# Side-chain swaps in a minibinder against an NlpC/P60 domain

The surface covered by the binder combined a helix near the target's N-terminus with several strands and adjoining loops, offering aromatic and aliphatic side chains among polar and charged ones. The target was an NlpC/P60 domain-containing protein from the Terrabacteria group.

Target sequence: MDYLKYFQNQKYELGKYDCWTFIQDVYKTERNITLPDVPVFNETNEGYLKSNIRHVQQSKPVRGSLVFVRTKEYNHVGYAISESEYMHKTSKTGVVISRIPKNAEFFEILS

Starting 80-residue minibinder: DDEEARELLIYLYERVSEYEDEDDEELFELYRQALRRASERGFREEIARIYFEELKEIEKAPEKDRIKKLKSFLKEIISA

Predicted structure:
Amino acid sequence: MDYLKYFQNQKYELGKYDCWTFIQDVYKTERNITLPDVPVFNETNEGYLKSNIRHVQQSKPVRGSLVFVRTKEYNHVGYAISESEYMHKTSKTGVVISRIPKNAEFFEILS
Amino acid sequence: DDEEARELLIYLYERVSEYEDEDDEELFELYRQALRRASERGFREEIARIYFEELKEIEKAPEKDRIKKLKSFLKEIISA
Repeated sequence: MDYLKYFQNQKYELGKYDCWTFIQDVYKTERNITLPDVPVFNETNEGYLKSNIRHVQQSKPVRGSLVFVRTKEYNHVGYAISESEYMHKTSKTGVVISRIPKNAEFFEILS
Repeated sequence: DDEEARELLIYLYERVSEYEDEDDEELFELYRQALRRASERGFREEIARIYFEELKEIEKAPEKDRIKKLKSFLKEIISA
């Protein structure tokens, strides 16, 4: 997987260039899976994703897992690239590879 | 195999993210520019190893000097 291509677009704008639209691009590019649009992801909870996307919950991530992170202020998503690392886009950093937070949840996305 | 490049990106993020609450917009703008520049040029494994060692030396510096050294490091990537 060529990670560097994803670092070229560092704009962040909720609803247009955000954490969800980034993983839509990764899933389409790497897996040919089309994820649905969401109106405002930072207000979207886990229940919305579970109701609108075919998935299987995982206890541990694998490459390709959707990584869901809940914070005090918003929900966040990323794409697992290993059992310990994920690629994601944040308003502060743009696209980045980070260690998966301990409080993250994981889902296998079904085509 | 780009394992060294991946480890560098993770380590760089961890070092820069320590200052997320400092309101240093210049640091994060430099960070974003450096990543974009690296993606345009390609990120060779031997160059990644050199940068990784430079970041480790920055971590050894007194805390008061680290942001300035990080900014200089990021500018080096941008101009390289």

All structures and binding effects described here were computed, and none represents an experimental observation. Each round applied several swaps to the baseline, the best binder up to that point. Residues belong to the binder unless marked as the target's.

## Round 1: F28L/S39A/K75R

The starting design had no reliable docking position, so no contacts could be assigned to Phe28 and Ser39 in helix 2 or Lys75 in helix 4. Swapping them reduced predicted binding. The variant was equally hard to place, leaving the result unexplained.

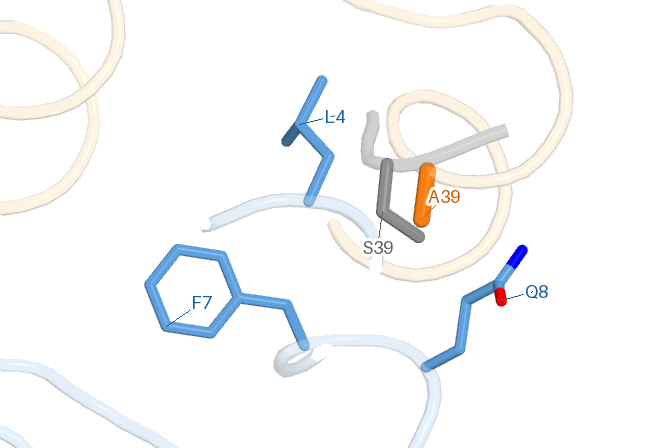
S39A beside target Leu4, Phe7 and Gln8, with the old side chain gray, the new one orange and target residues blue. These views use one predicted model apiece and draw its polar contacts as dashes; the text goes by what most predictions agree on, which may be fewer bonds.

## Round 2: E7Q/E14R

Two acidic residues of helix 1, neither with an identifiable partner, became glutamine and arginine. The variant came out behind in the prediction. It gave no dependable complex to interpret, and the starting design remained the baseline.

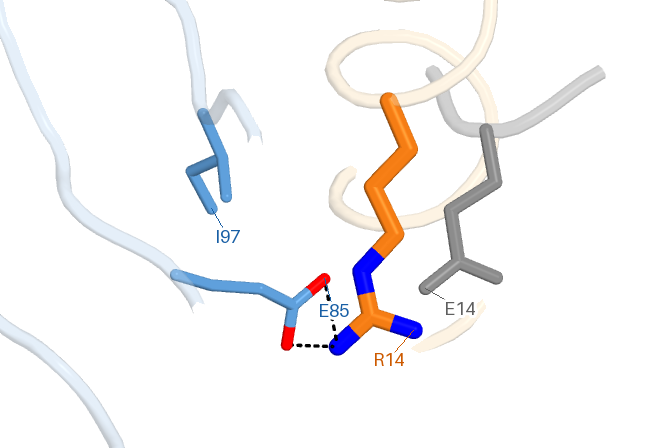
E14R near target Glu85 and Ile97, with the old binder superposed on the new pose.

## Round 3: A38I/E76K

Ala38 in helix 2 was enlarged and the charge of Glu76 in helix 4 reversed; neither had defined contacts. Predicted binding was improved, and both swaps were kept. Ile38 grazed target Leu4, while Lys76 found no lasting partner. Added hydrophobic surface may have helped the binder settle, although the swaps were not tested separately.

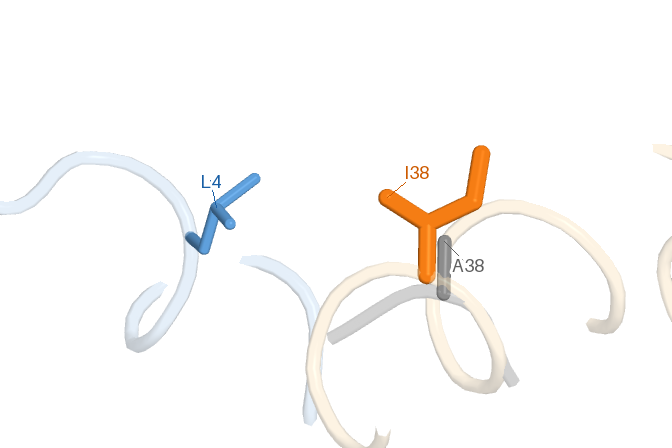
A38I beside target Leu4.

## Round 4: R6M/R32Q/F43Y

Arg6 in helix 1 lay against target Tyr3, Ile81 and Ile97 and formed a salt bridge with target Glu85. Arg32 in helix 2 met target Gln10 and Thr93 and hydrogen-bonded to the target Lys92 backbone; loop residue Phe43 had no consistent contact. The swaps were predicted to be roughly neutral and were not adopted.

Met6 kept the packing without the salt bridge, Gln32 bonded to the target Thr93 backbone, and Tyr43 brushed target Leu4. The charge at position 6 therefore seemed dispensable.

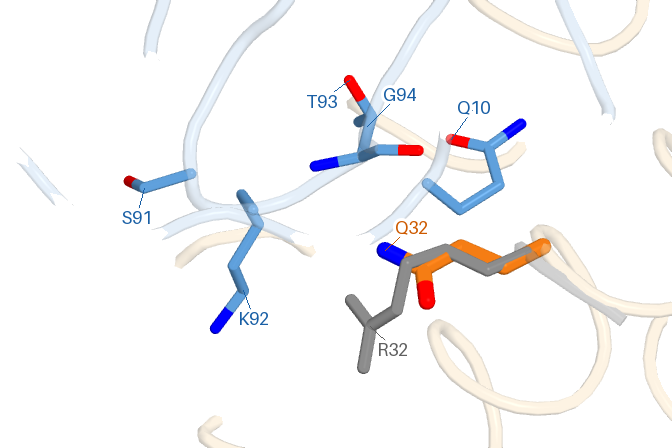
R32Q with target Gln10, Lys92 and Thr93.

## Round 5: R32Q/F43E

Arg32, contacting target Gln10, Lys92 and Thr93, again became glutamine, while the unengaged Phe43 became glutamate. Predicted binding was reduced, and the binder could no longer be placed reliably. Since R32Q had been tolerated in other company, the acid at position 43 was the likelier cause.

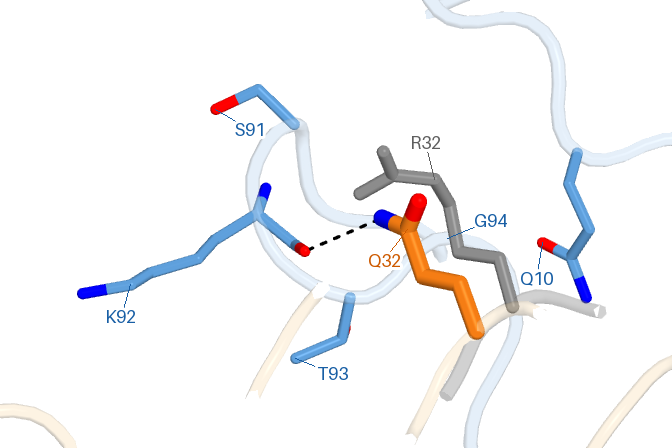
R32Q beside target Gln10 and the target segment from Ser91 to Gly94.

## Round 6: I10V/R36K/R66K

Ile10 in helix 1 rested on target Glu85, Ile97 and Arg99, Arg36 in helix 2 skimmed target Phe7 and Gln8, and Arg66 in helix 4 had no stable partner. These conservative swaps came out ahead in the prediction and entered the baseline. Val10 retained target Glu85 and Ile97, Lys36 packed against target Gln8, and Lys66 remained free. The smaller interface residues may have fitted more easily.

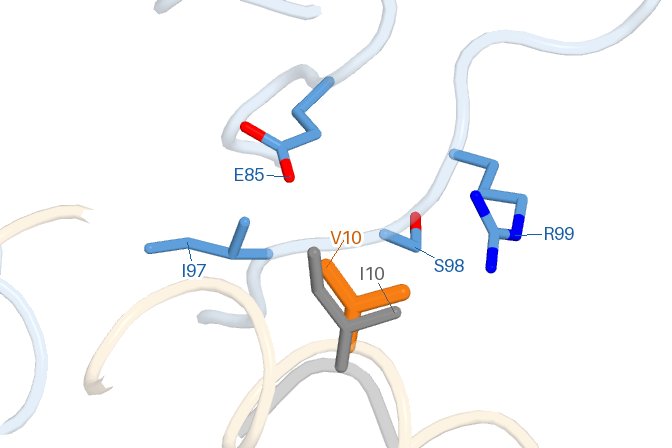
I10V with target Glu85, Ile97 and Arg99.

## Round 7: R6I/Y13N

Arg6 touched target Tyr3 and Ile81 and paired with target Glu85, but also lay near the positive target Arg63. Further along helix 1, Tyr13 covered target Thr93, Val96 and Ser98. The pair of swaps was predicted to be beneficial and was carried forward.

Ile6 packed against target Tyr3, Ile81 and Glu85, although Val10 lost the last of these. Asn13 kept target Val96 and hydrogen-bonded to target Ser98. Relief of charge repulsion, the new bond, or both could explain the gain.

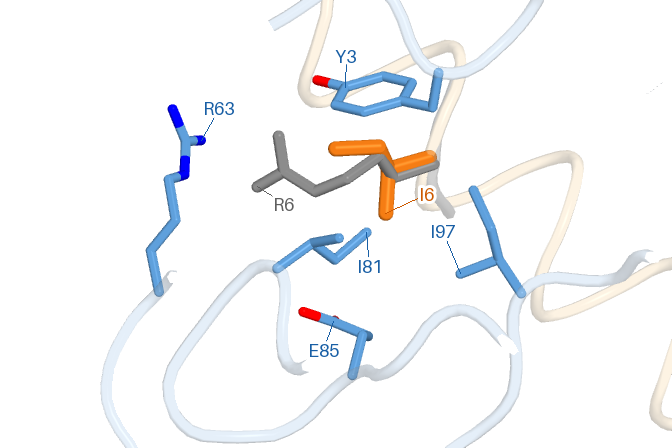
R6I among target Tyr3, Arg63, Ile81 and Glu85.

## Round 8: L9K/K36N/S39N

Leu9 in helix 1 rested on target Phe7, and Lys36 lightly touched target Phe7 and Gln8. Ser39 packed against both, hydrogen-bonding to target Gln8 and the target Leu4 backbone. Predicted binding was greatly reduced. The binder sat differently, with none of the new residues holding a contact, plausibly because lysine suited the aromatic patch poorly or asparagine could not reproduce serine's fit.

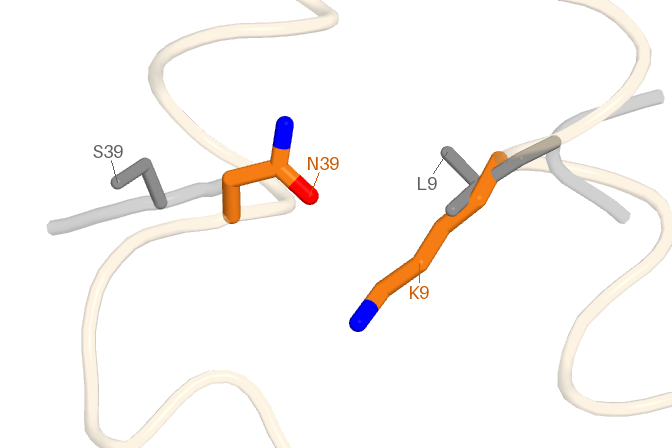
S39N and L9K, with the old binder superposed on the new pose.

## Round 9: I6V/F28Y/Y31F

Ile6 contacted target Tyr3, Ile81 and Glu85. In helix 2, Phe28 met target Lys92 and Thr93, and Tyr31 met target Thr93 and Val96. The variant fell far behind in the prediction. Val6 exchanged target Glu85 for target Ile97 and both rings kept their partners, so the contacts did not explain so large a loss.

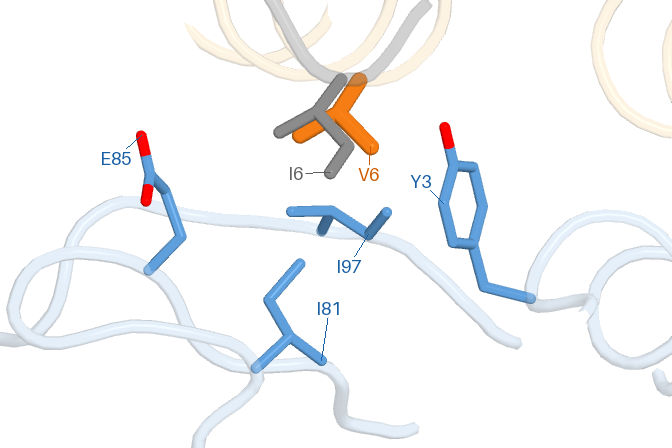
I6V with target Tyr3, Ile81, Glu85 and Ile97.

## Round 10: S17N/P62G

Neither Ser17 in helix 1 nor loop residue Pro62 touched the target consistently. Their replacement was predicted to be strongly deleterious. The new residues were also unengaged, but loop residue Glu20 lost its packing against target Lys92, suggesting an indirect effect on backbone shape or flexibility.

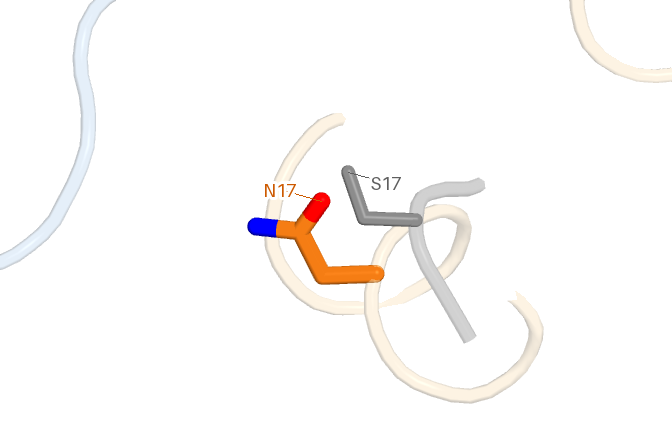
S17N on the binder.

## Round 11: L9V/E14T/E40R

Leu9 lay on target Phe7, Glu14 formed a salt bridge with target Arg99, and Glu40 in helix 2 grazed target Gln8. Predicted binding was sharply reduced. Val9 and Arg40 kept those partners, but Thr14 only brushed target Arg99. Ile6 also lost target Ile81 and Glu85, Leu35 lost target Phe7, and binder Asp2 approached target Asp2. Both poorer charge pairing and looser packing probably contributed.

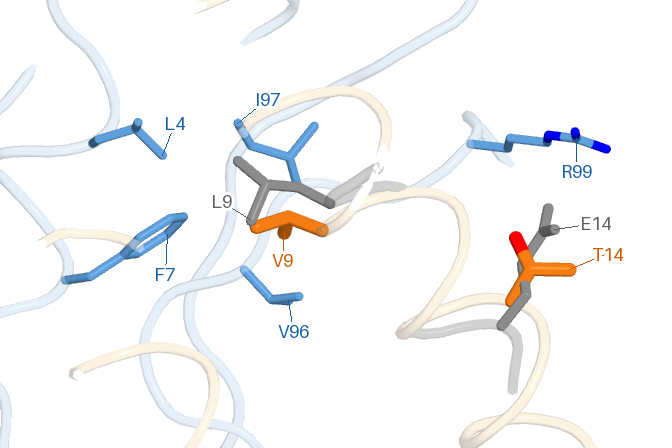
L9V and E14T with target Phe7, Ile97 and Arg99.

## Round 12: L9K/E14L/F43L

Leu9 and Glu14, the partners of target Phe7 and Arg99 respectively, were swapped along with Phe43, which now skimmed target Leu4. This combination came out far behind in the prediction. No reliable complex emerged, perhaps because a nonpolar contact had become charged and a charged one nonpolar.

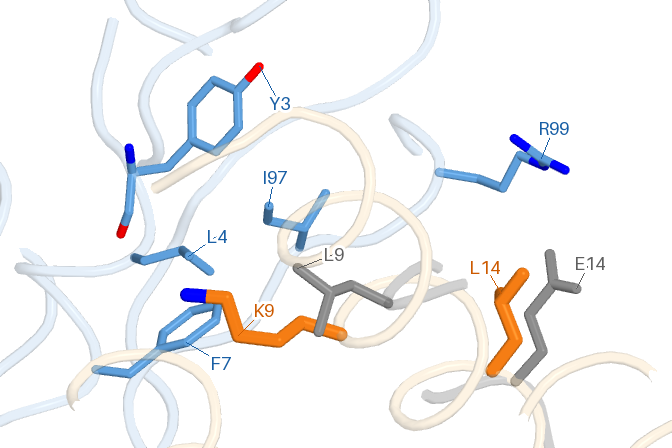
L9K and E14L near target Phe7 and Arg99, with the variant superposed on the earlier pose.

## Round 13: D2M/I6M/K36V

Asp2 in helix 1 contacted target Tyr3, Ile6 met target Tyr3, Ile81 and Glu85, and Lys36 brushed target Phe7 and Gln8. The swaps were predicted to be highly deleterious, and the binder's placement became uncertain. Methionine at position 6 had been tolerated in round 4, so it could not simply be blamed.

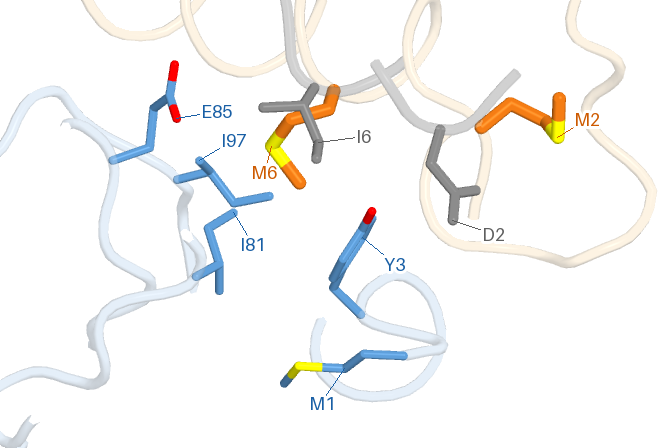
I6M and D2M near target Met1, Tyr3 and Ile81, with the variant superposed on the earlier pose.

## Round 14: I38Y/S39F

Aromatic residues replaced Ile38, which grazed target Leu4, and Ser39, which hydrogen-bonded to target Leu4 and Gln8. Predicted binding was much reduced, with no well-defined docking position. The rings probably crowded the target helix, and a phenylalanine side chain cannot supply serine's hydrogen bonds.

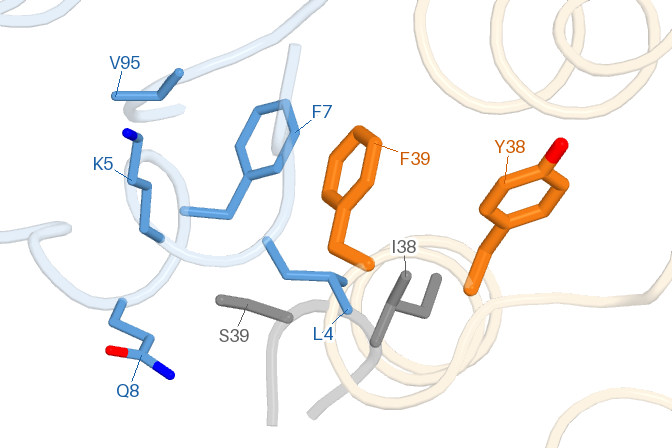
S39F and I38Y with target Leu4, Phe7 and Gln8.

## Round 15: D2E/N13D/F43M

Asp2 rested on target Tyr3, Asn13 engaged target Val96 and Ser98, and Phe43 lightly touched target Leu4. Predicted binding was improved, making this variant the baseline. Glu2 skimmed target Met1 and Tyr3, while Asp13 and Met43 preserved the earlier contacts. Leu9 gained target Ile97 and Val10 regained target Glu85, suggesting a better-seated helix 1, though no single swap could be credited.

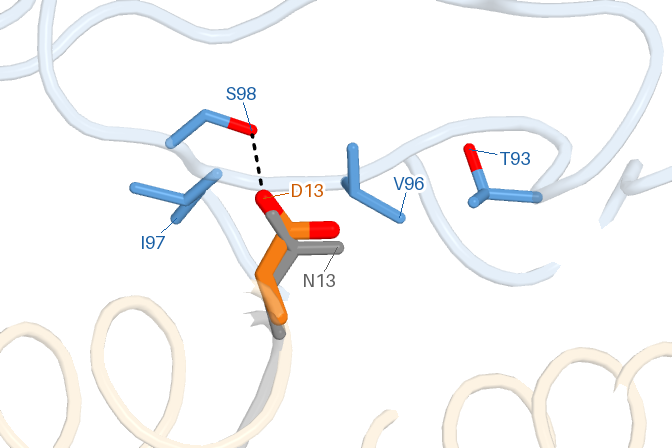
N13D with target Val96 and Ser98.

## Round 16: S17N/R41K

Ser17 now just reached target Thr93, whereas Arg41 in helix 2 had no regular partner. The variant came out far behind in the prediction. Neither new residue engaged the target, Asp13 lost target Val96, and the hydrogen bonds from Glu20 to target Lys92 and from Ser39 to target Leu4 disappeared. As in round 10, Asn17 may have disturbed the neighboring loop.

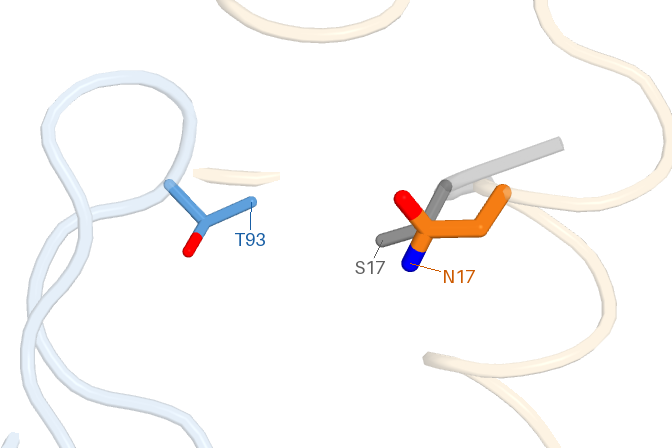
S17N beside target Thr93.

## Round 17: R32G/L35I

In helix 2, Arg32 bonded to the target Lys92 backbone and lay against target Thr93, while Leu35 spanned target Phe7 and Val96. Swapping them was predicted to be strongly deleterious. Gly32 merely grazed target Thr93, Ile35 kept only target Phe7, and Asp13 and Ser39 also lost contacts. Glycine and the β-branched isoleucine may have weakened the helix as well as its packing.

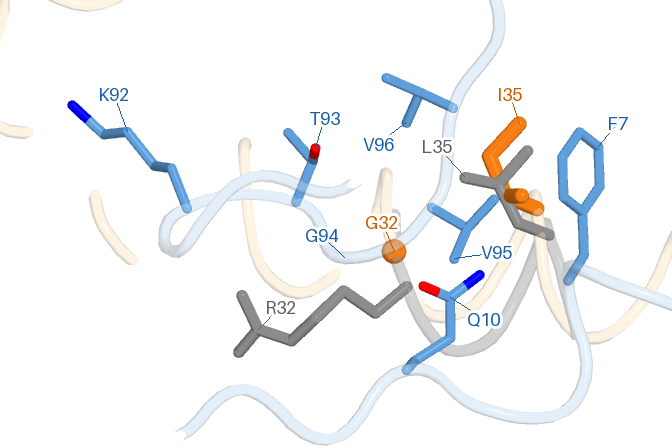
L35I and R32G with target Phe7, Lys92, Thr93 and Val96.

## Round 18: S17N/S39A/D65E

Ser17 brushed target Thr93, Ser39 hydrogen-bonded to target Leu4 and Gln8, and Asp65 in helix 4 had no lasting contact. Predicted binding was greatly reduced. Ala39 still packed against target Phe7 and Gln8 but made no hydrogen bonds, Asn17 and Glu65 were unengaged, and Leu9 lost target Ile97. The missing hydroxyl was a plausible cause, but its effect could not be separated from that of S17N.

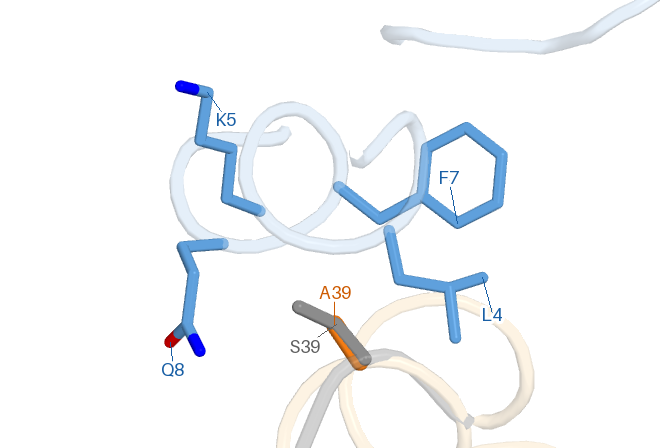
S39A with target Leu4, Phe7 and Gln8.

## The resulting design and what the predictions favored

The best design arose in round 15 and came out far ahead of the start in the prediction, with a confidently modelled interface. It carried D2E/R6I/I10V/Y13D/R36K/A38I/F43M/R66K/E76K.

Final sequence: DEEEAIELLVYLDERVSEYEDEDDEELFELYRQALKRISERGMREEIARIYFEELKEIEKAPEKDKIKKLKSFLKKIISA

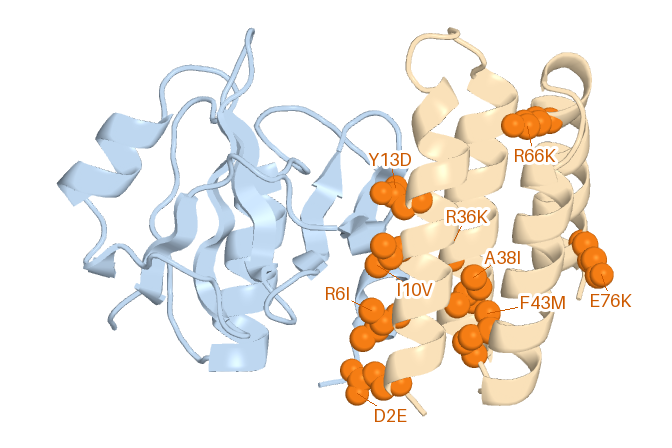
The final complex, with the target pale blue, the binder pale orange and side chains differing from the start as orange spheres.

Because swaps were always combined, the preferences at individual positions remained inferences. On helix 1, the predictions favored aliphatic Ile6, Leu9 and Val10 over target Tyr3, Phe7, Ile81 and Ile97. Beside them, they favored a short hydrogen-bonding residue at position 13 for target Ser98, and glutamate at position 14 for target Arg99. In the following loop, Glu20 held target Lys92 through packing and a backbone hydrogen bond.

On helix 2, the favored arrangement placed aromatic Phe28 and Tyr31, with the hydrogen-bond donor Arg32, around target Lys92, Thr93 and Val96. Hydrophobic Leu35 bridged target Phe7 and Val96, Ile38 covered target Leu4, and the small, polar Ser39 bonded to the target helix.

The predictions disfavored combinations that put lysine at position 9, removed the acid at 14, replaced Ser39 or introduced glycine at 32. They also went against every variant carrying Asn17, a reason for caution even at positions that scarcely reach the target.